# Side-chain replacements in a nanobody modelled against a putative homing endonuclease

The target, a putative homing endonuclease from a viral metagenome: MEDNDFNSWLAGFWEGEGCISKRKNGTGYVVRISQSLCPGRNVEEMMKKIKNIFGGNITEMKYEKYKTSLLWSIGNRRDVLKFIDTIYLYCQFRNKQLAEALIHYKKYSKYNVYPKRKKEKKIICKDMSNVWEYIRQLIYA

The starting nanobody: QVQLVESGGALVQPGGSLRLSCAASGFTFSLYTMRWYRQAPGKEREWVAGMSLPFGRTSYEDSVKGRFTISRDDARNTVYLQMNSLKPEDTAVYYCNVFEEENYWGQGTQVTVSS

Computed backbone of the complex, before any changes:
Amino acid sequence: MEDNDFNSWLAGFWEGEGCISKRKNGTGYVVRISQSLCPGRNVEEMMKKIKNIFGGNITEMKYEKYKTSLLWSIGNRRDVLKFIDTIYLYCQFRNKQLAEALIHYKKYSKYNVYPKRKKEKKIICKDMSNVWEYIRQLIYA
Amino acid sequence: QVQLVESGGALVQPGGSLRLSCAASGFTFSLYTMRWYRQAPGKEREWVAGMSLPFGRTSYEDSVKGRFTISRDDARNTVYLQMNSLKPEDTAVYYCNVFEEENYWGQGTQVTVSS
């Protein structure tokens, strides 16, 4: 979906309500958005739209004293990179956090070479000049 | 220290063309979004165009779409704004911008479209 109005809105929504964080095992990043269910807001439909575009999971979070919240999350390399690509042009103040994820995936993207197991040696991408073209093909091929 | 230096502003006739340049230093050029803004006399600064450098996505303000094209030269750490079919209402000081941890602006370059 290439709707500039939606993408600009999503960038602001994520900058206000979302996060991106590195996995503890160092293999990648997770993007999340959380929103409380409120009367008069169609939070479920909004989260379904985001999931339909980017994949991932929606989790219902219930707390004894608080309103129920929905959490949308993605952690797959392709999905995270697609999300960043979609919003990056419109982000106003959290670009550095997104850039850290881009640096990570740029380093490992040419060969699709994340170690699957602790003991495997890391395969290092040798040609960094074409990495962004490879990433775009990975996301949109 | 982020530095942005615009150049290429000039006096041109209506219908003419002009290419602005923004030379950038002090940050990793290929990881950020570069934007062009303009400010006409007596008006507030307004966004004109932007480019996501990692991905090459572009977006344009409606009044310049189809006439202006943003591009880049990674070897020179430079972003360009090609302005075609110029109109008197395009007269402004043009600024380039990047946000890393704060907004950085260039000094601006004057574009004047007049007979």

The site was largely helical. Target Ile84, Asp85, Tyr88, Leu89, Leu102 and Ile103 faced the binder's CDR1 and CDR2, while CDR3 lay against target Gln92, Phe93 and Lys96. Residues are numbered sequentially along each chain, without an antibody numbering scheme.

All structures and binding effects described here were computed, and none was measured. Each mutant was made from, and compared with, the best design up to that point, termed the incumbent.

## CDR1 and CDR2 around target Asp85, Tyr88 and Leu89

R57L replaced a CDR2 arginine that formed salt bridges with target Glu2 and Asp85 and hydrogen bonds with Tyr140 and the Asp85 backbone. Once it was introduced, the predicted interaction weakened sharply. The mutant could not be placed reliably on the target. Leucine has neither a charge nor a side-chain hydrogen-bond donor, so it probably left this acidic patch without a partner.

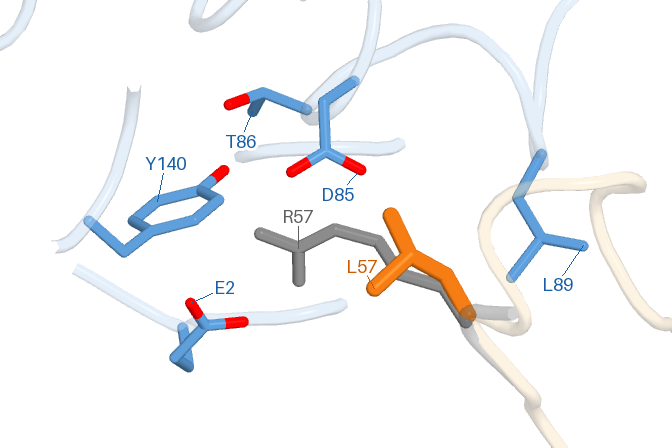
R57L laid onto the earlier design's pose near target Glu2, Asp85 and Tyr140, with the old side chain gray, the new one orange and target residues blue. The close-ups each come from a single predicted structure, whose polar contacts are dashed; the description keeps to bonds found in a majority of the models.

L31Y altered a CDR1 leucine that rested against target Ile103 and hydrogen-bonded through its backbone to Tyr88. The mutant showed a large loss of predicted affinity. Its binding geometry was uncertain, leaving no contacts to explain the result. One possibility was that the tyrosine hydroxyl was poorly accommodated on this mostly nonpolar surface.

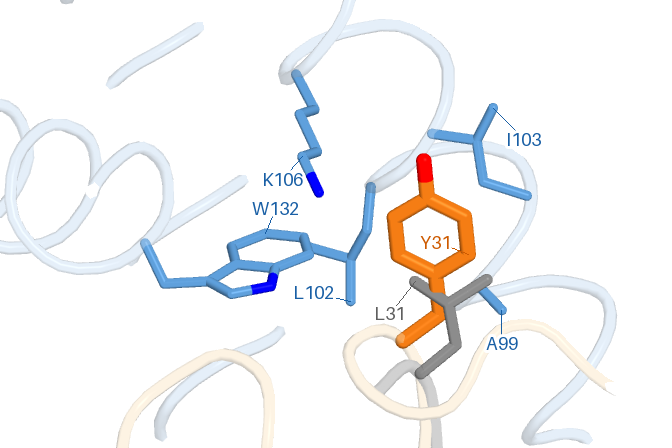
L31Y beside target Leu102, Ile103, Lys106 and Trp132.

G50K added a long, charged side chain to CDR2 where glycine had only grazed target Leu89. Given this replacement, the mutant was expected to fall far short of the incumbent in binding. No dependable binding mode emerged. Lysine may have been too bulky, or too costly to shield from water, next to the target leucine.

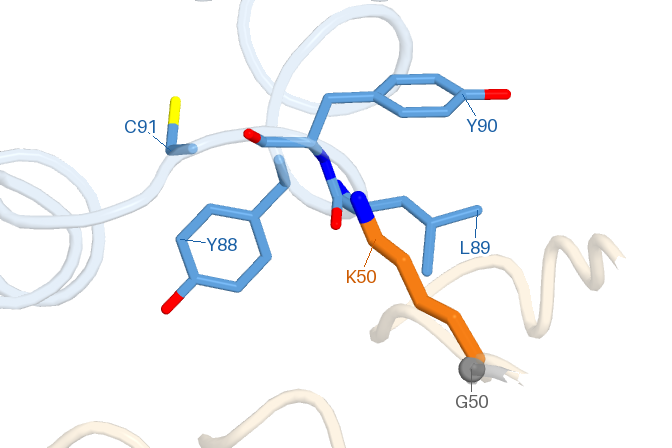
G50K laid onto the earlier design's pose near target Tyr88, Leu89 and Tyr90.

T33S removed a methyl group from a CDR1 threonine that hydrogen-bonded to the backbone of target Tyr88 and lay against Leu89. The main finding was a much weaker predicted interaction. The mutant's position on the target was unresolved. Since serine retains a hydroxyl, the methyl probably mattered, either by touching target Leu89 or by holding the hydroxyl in place.

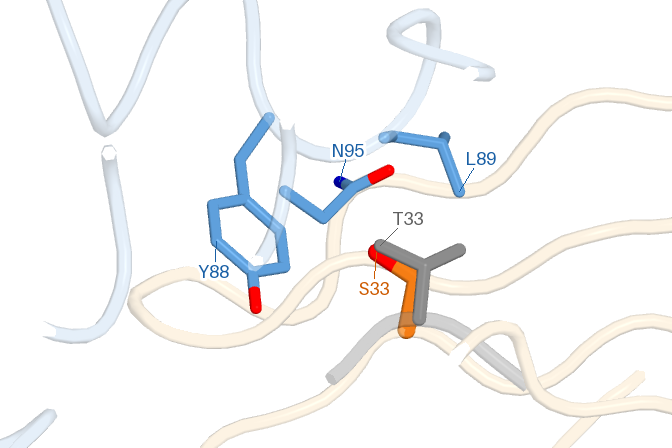
T33S next to target Tyr88 and Leu89.

## CDR3 and the neighbouring loops along the Tyr88 to Lys96 stretch

F55G+F99L removed two binder rings. Phe55 in CDR2 had nestled among target Ile84, Asp85, Tyr88 and Leu102, and Phe99 in CDR3 had leaned on target Gln92 and Phe93. The pair was judged a major setback for predicted binding, and no trustworthy complex was obtained. Stripping away the well-surrounded Phe55 side chain was a plausible cause, but the two effects could not be separated.

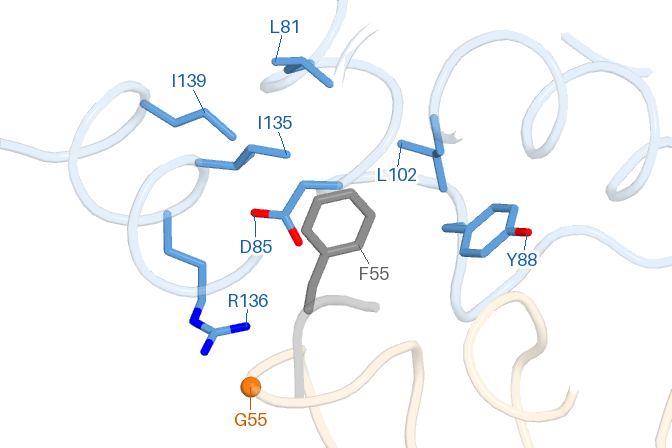
F55G laid onto the earlier design's pose near target Asp85, Tyr88 and Leu102.

F99N exchanged the same CDR3 ring, with its contacts to target Gln92 and Phe93, for a small amide. If tested, this mutant would be expected to come out ahead of the incumbent. Binder Asn99 hydrogen-bonded to the backbone of target Gln92 and to Asn95, and binder Tyr32 also came into contact with Asn95. The amide apparently satisfied polar groups that a phenyl ring could not. This mutant became the incumbent.

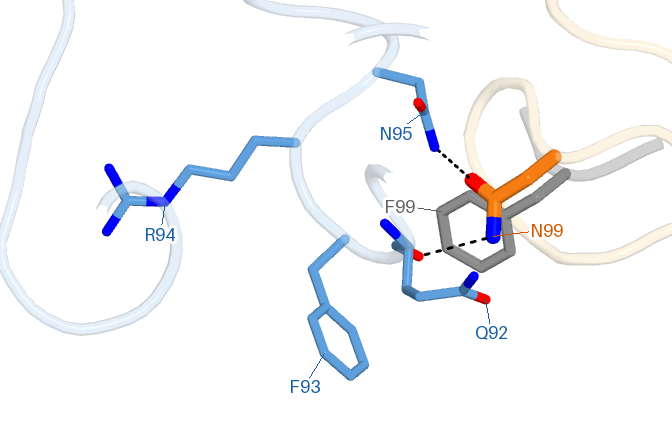
F99N beside target Gln92, Phe93 and Asn95.

E101P replaced a CDR3 glutamate that lay against target Lys96 and formed a salt bridge with it. With the replacement in place, the modelled interaction weakened greatly. The mutant had no well-defined placement. Proline removes the charge, but it also restricts the backbone and lacks an amide hydrogen, so a distorted loop could have been responsible.

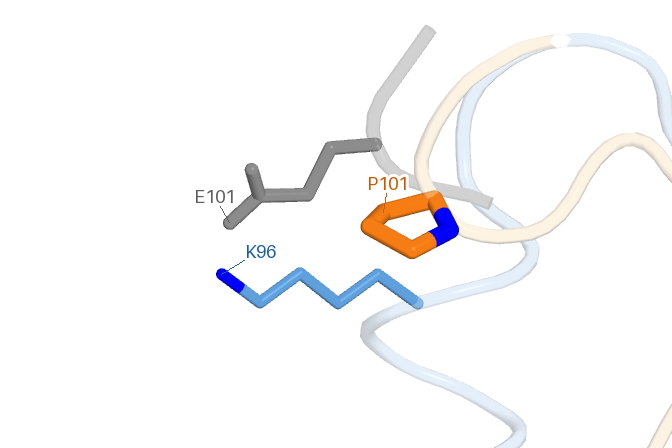
E101P near target Lys96.

T33W+R35V changed two binder residues that hydrogen-bonded to the target's main chain: Thr33 at Tyr88, and Arg35 at Leu89 and Cys91. The mutant suffered a steep drop in predicted affinity and could not be positioned with confidence. Neither new side chain was likely to reproduce those bonds, and tryptophan may have crowded target Leu89. Their individual contributions remained unknown.

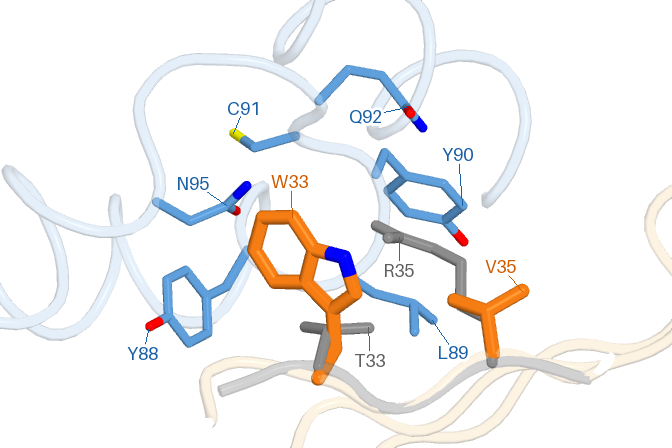
T33W+R35V laid onto the earlier design's pose near target Tyr88, Leu89 and Cys91.

T58V swapped a hydroxyl for a methyl at a CDR2 position in marginal contact with target Leu89. This mutant was expected to roughly equal the incumbent in binding. Valine was just as peripheral, which suggested that neither side chain contributed much. Thr58 was retained.

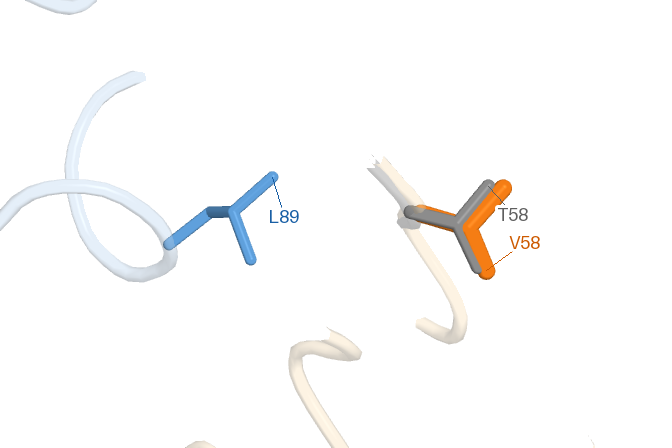
T58V near target Leu89.

## CDR1 between target Ala99, Lys106 and Trp132

S30D placed a carboxylate in CDR1 where serine had only brushed target Lys106 and Trp132. Its chief effect was to strengthen the predicted interaction. Binder Asp30 formed a salt bridge with Lys106 and both touched and hydrogen-bonded to Trp132, although binder Tyr32 lost contact with target Asn95. Pairing an acid with the nearby lysine probably turned a marginal position into a useful one. S30D was carried forward alongside F99N.

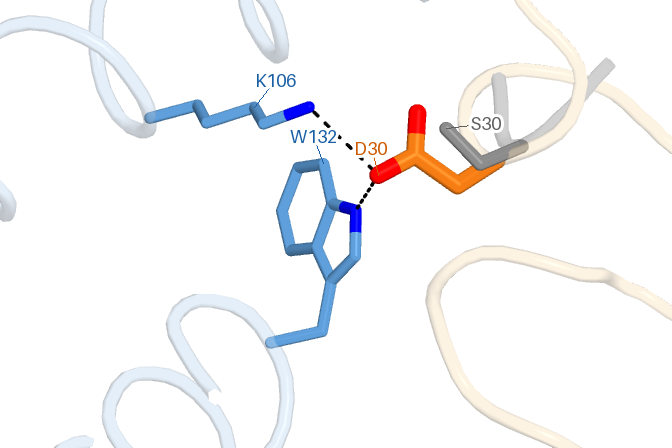
S30D beside target Lys106 and Trp132.

Y32L shortened a CDR1 side chain that rested on target Ala99. The replacement was rated about neutral for predicted binding. Binder Leu32 only skimmed target Tyr88. Elsewhere, binder Ser59 reached target Tyr90, while binder Thr33 lost its hydrogen bond to the Tyr88 backbone and Arg57 lost its close fit against Asp85. These shifts did not readily explain the unchanged outcome, and Tyr32 was kept.

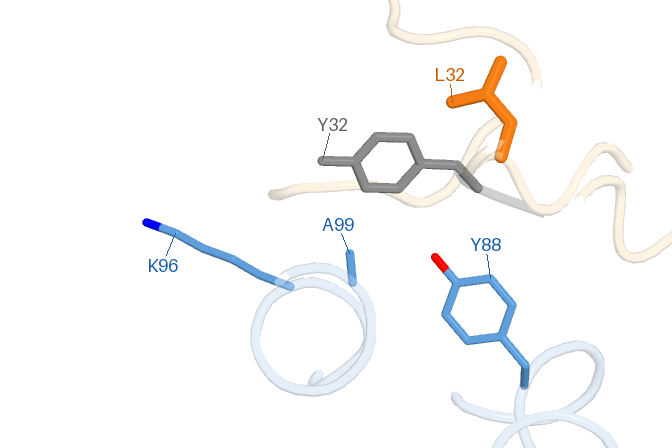
Y32L near target Tyr88, Lys96 and Ala99.

L31F+E100R combined replacements in CDR1 and CDR3. Binder Leu31 now touched target Ile103 and Trp132, whereas binder Glu100 lay at the fringe of target Asn95 and Lys96. In a binding test, the mutant would be expected to outperform the incumbent.

Binder Phe31 kept the backbone hydrogen bond to target Tyr88 and spread across Leu102, Ile103, Lys106 and Trp132. Binder Arg100 made backbone-to-backbone hydrogen bonds with target Asn95 and Lys96, despite bringing its positive charge close to that lysine. Binder Tyr32 gained contact with the same two residues and Asn99 with target Phe93, while Asp30 lost its interactions with Trp132. Broader nonpolar contact and a better-seated CDR3 could each have helped, so neither replacement could be credited alone. Both entered the incumbent.

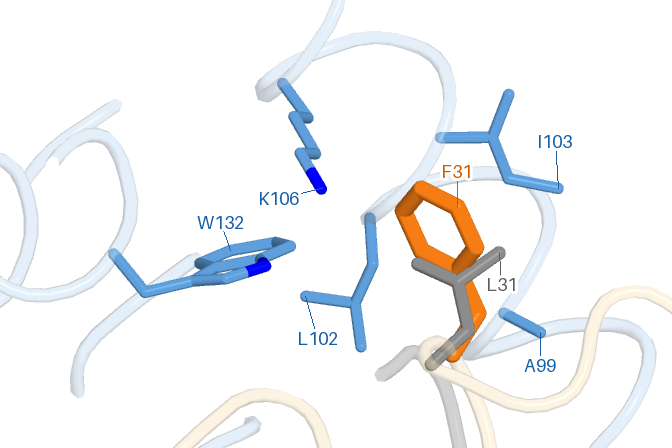
L31F among target Leu102, Ile103, Lys106 and Trp132.

F31W enlarged the binder ring that lay across target Leu102, Ile103, Lys106 and Trp132. Once it was introduced, the computed interaction became far weaker. The contacts did not account for this, because tryptophan kept the same partners and binder Glu101 even gained contact with target Lys96. Together with L31Y, the result suggested limited tolerance for rings larger or more polar than phenylalanine.

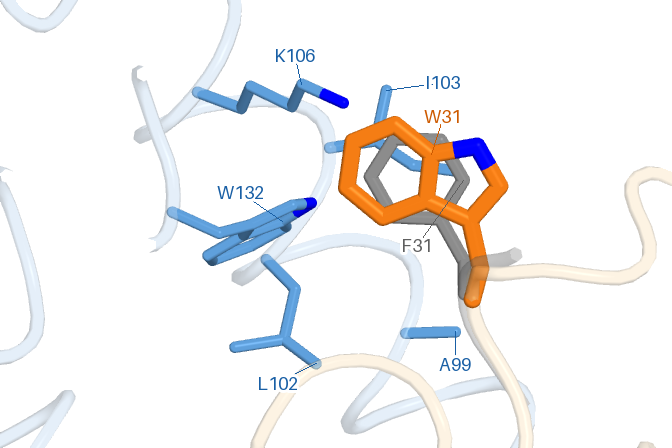
F31W among target Leu102, Ile103, Lys106 and Trp132.

## CDR3 at target Asn95 and Lys96

R100M removed the charge from the binder residue whose backbone bonded to target Asn95 and Lys96. The mutant was near parity with the incumbent in predicted affinity. Methionine made only glancing contact with target Phe93, Asn95 and Lys96, and binder Asn99 lost its hydrogen bond to the Asn95 backbone. However, binder Glu101 regained its salt bridge with Lys96. That pairing and the relief of charge repulsion may have offset the lost bonds. Arg100 stayed, although its charge appeared dispensable.

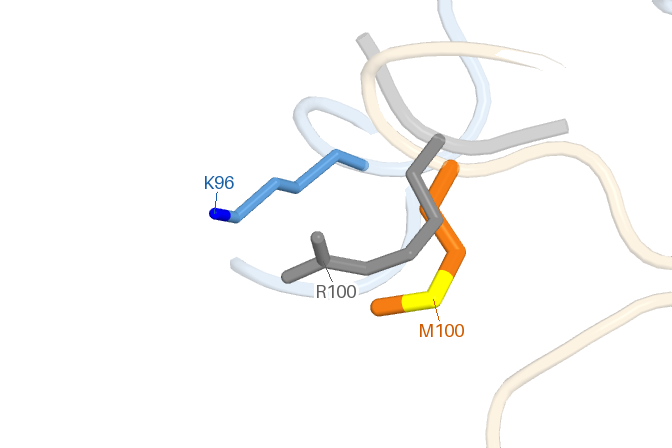
R100M near target Lys96.

N99Y+R100E altered adjacent CDR3 residues. Binder Asn99 had hydrogen-bonded to the backbone of target Gln92 and Asn95, and Arg100 to that of Asn95 and Lys96. Given both replacements, the mutant was expected to bind far less well than the incumbent.

Binder Tyr99 bonded to the backbone of target Phe93 instead, and Glu100 scarcely reached Lys96. Binder Tyr32 lost contact with target Asn95 and Lys96, as did Phe55 with Tyr88. A restored salt bridge from binder Glu101 to Lys96 and a hydrogen bond from Arg57 to the Asp85 backbone did not compensate. The bulky ring may have unseated the loop, but the mutant did not isolate either replacement.

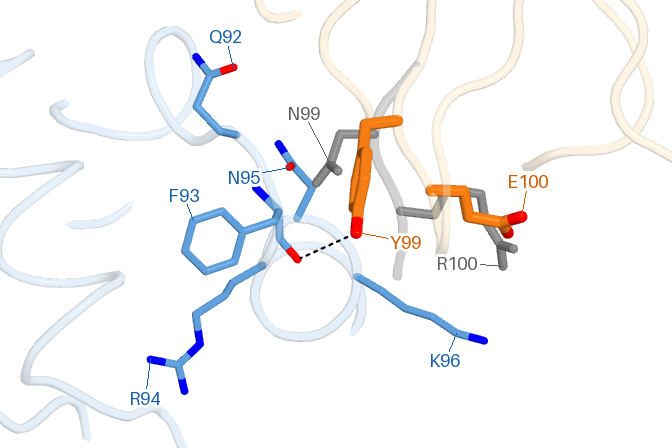
N99Y+R100E beside target Gln92, Phe93, Asn95 and Lys96.

## The interface as a whole

The best design carried S30D+L31F+F99N+E100R. It was predicted to bind far better than the starting nanobody, and its interface was modelled with confidence.

Its sequence: QVQLVESGGALVQPGGSLRLSCAASGFTFDFYTMRWYRQAPGKEREWVAGMSLPFGRTSYEDSVKGRFTISRDDARNTVYLQMNSLKPEDTAVYYCNVNREENYWGQGTQVTVSS

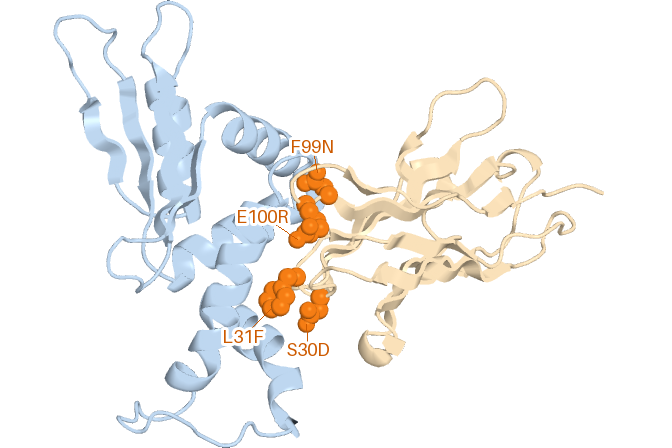
The final complex, with the target pale blue, the binder pale orange and side chains that differ from the start shown as orange spheres.

The predictions favored a nonpolar core flanked by matched polar groups. Binder Phe31, Pro54 and Phe55 covered the surface formed by target Ile84, Tyr88, Leu102, Ile103 and Trp132. Charges were best paired at its edges, with binder Arg57 against target Asp85 and binder Asp30 against target Lys106. The target's main chain from Tyr88 to Lys96 was served by hydrogen bonds from binder Thr33, Arg35, the compact amide of Asn99 and the backbone at position 100.

Binder positions 32, 58 and 100 tolerated the leucine, valine and methionine tried there, respectively. The predictions argued against tyrosine or tryptophan at 31, serine at 33, lysine at 50, leucine at 57 and proline at 101. They also discouraged, with less certainty about the responsible residue, the paired changes that removed Phe55, displaced Thr33 and Arg35, or put a large ring back at 99.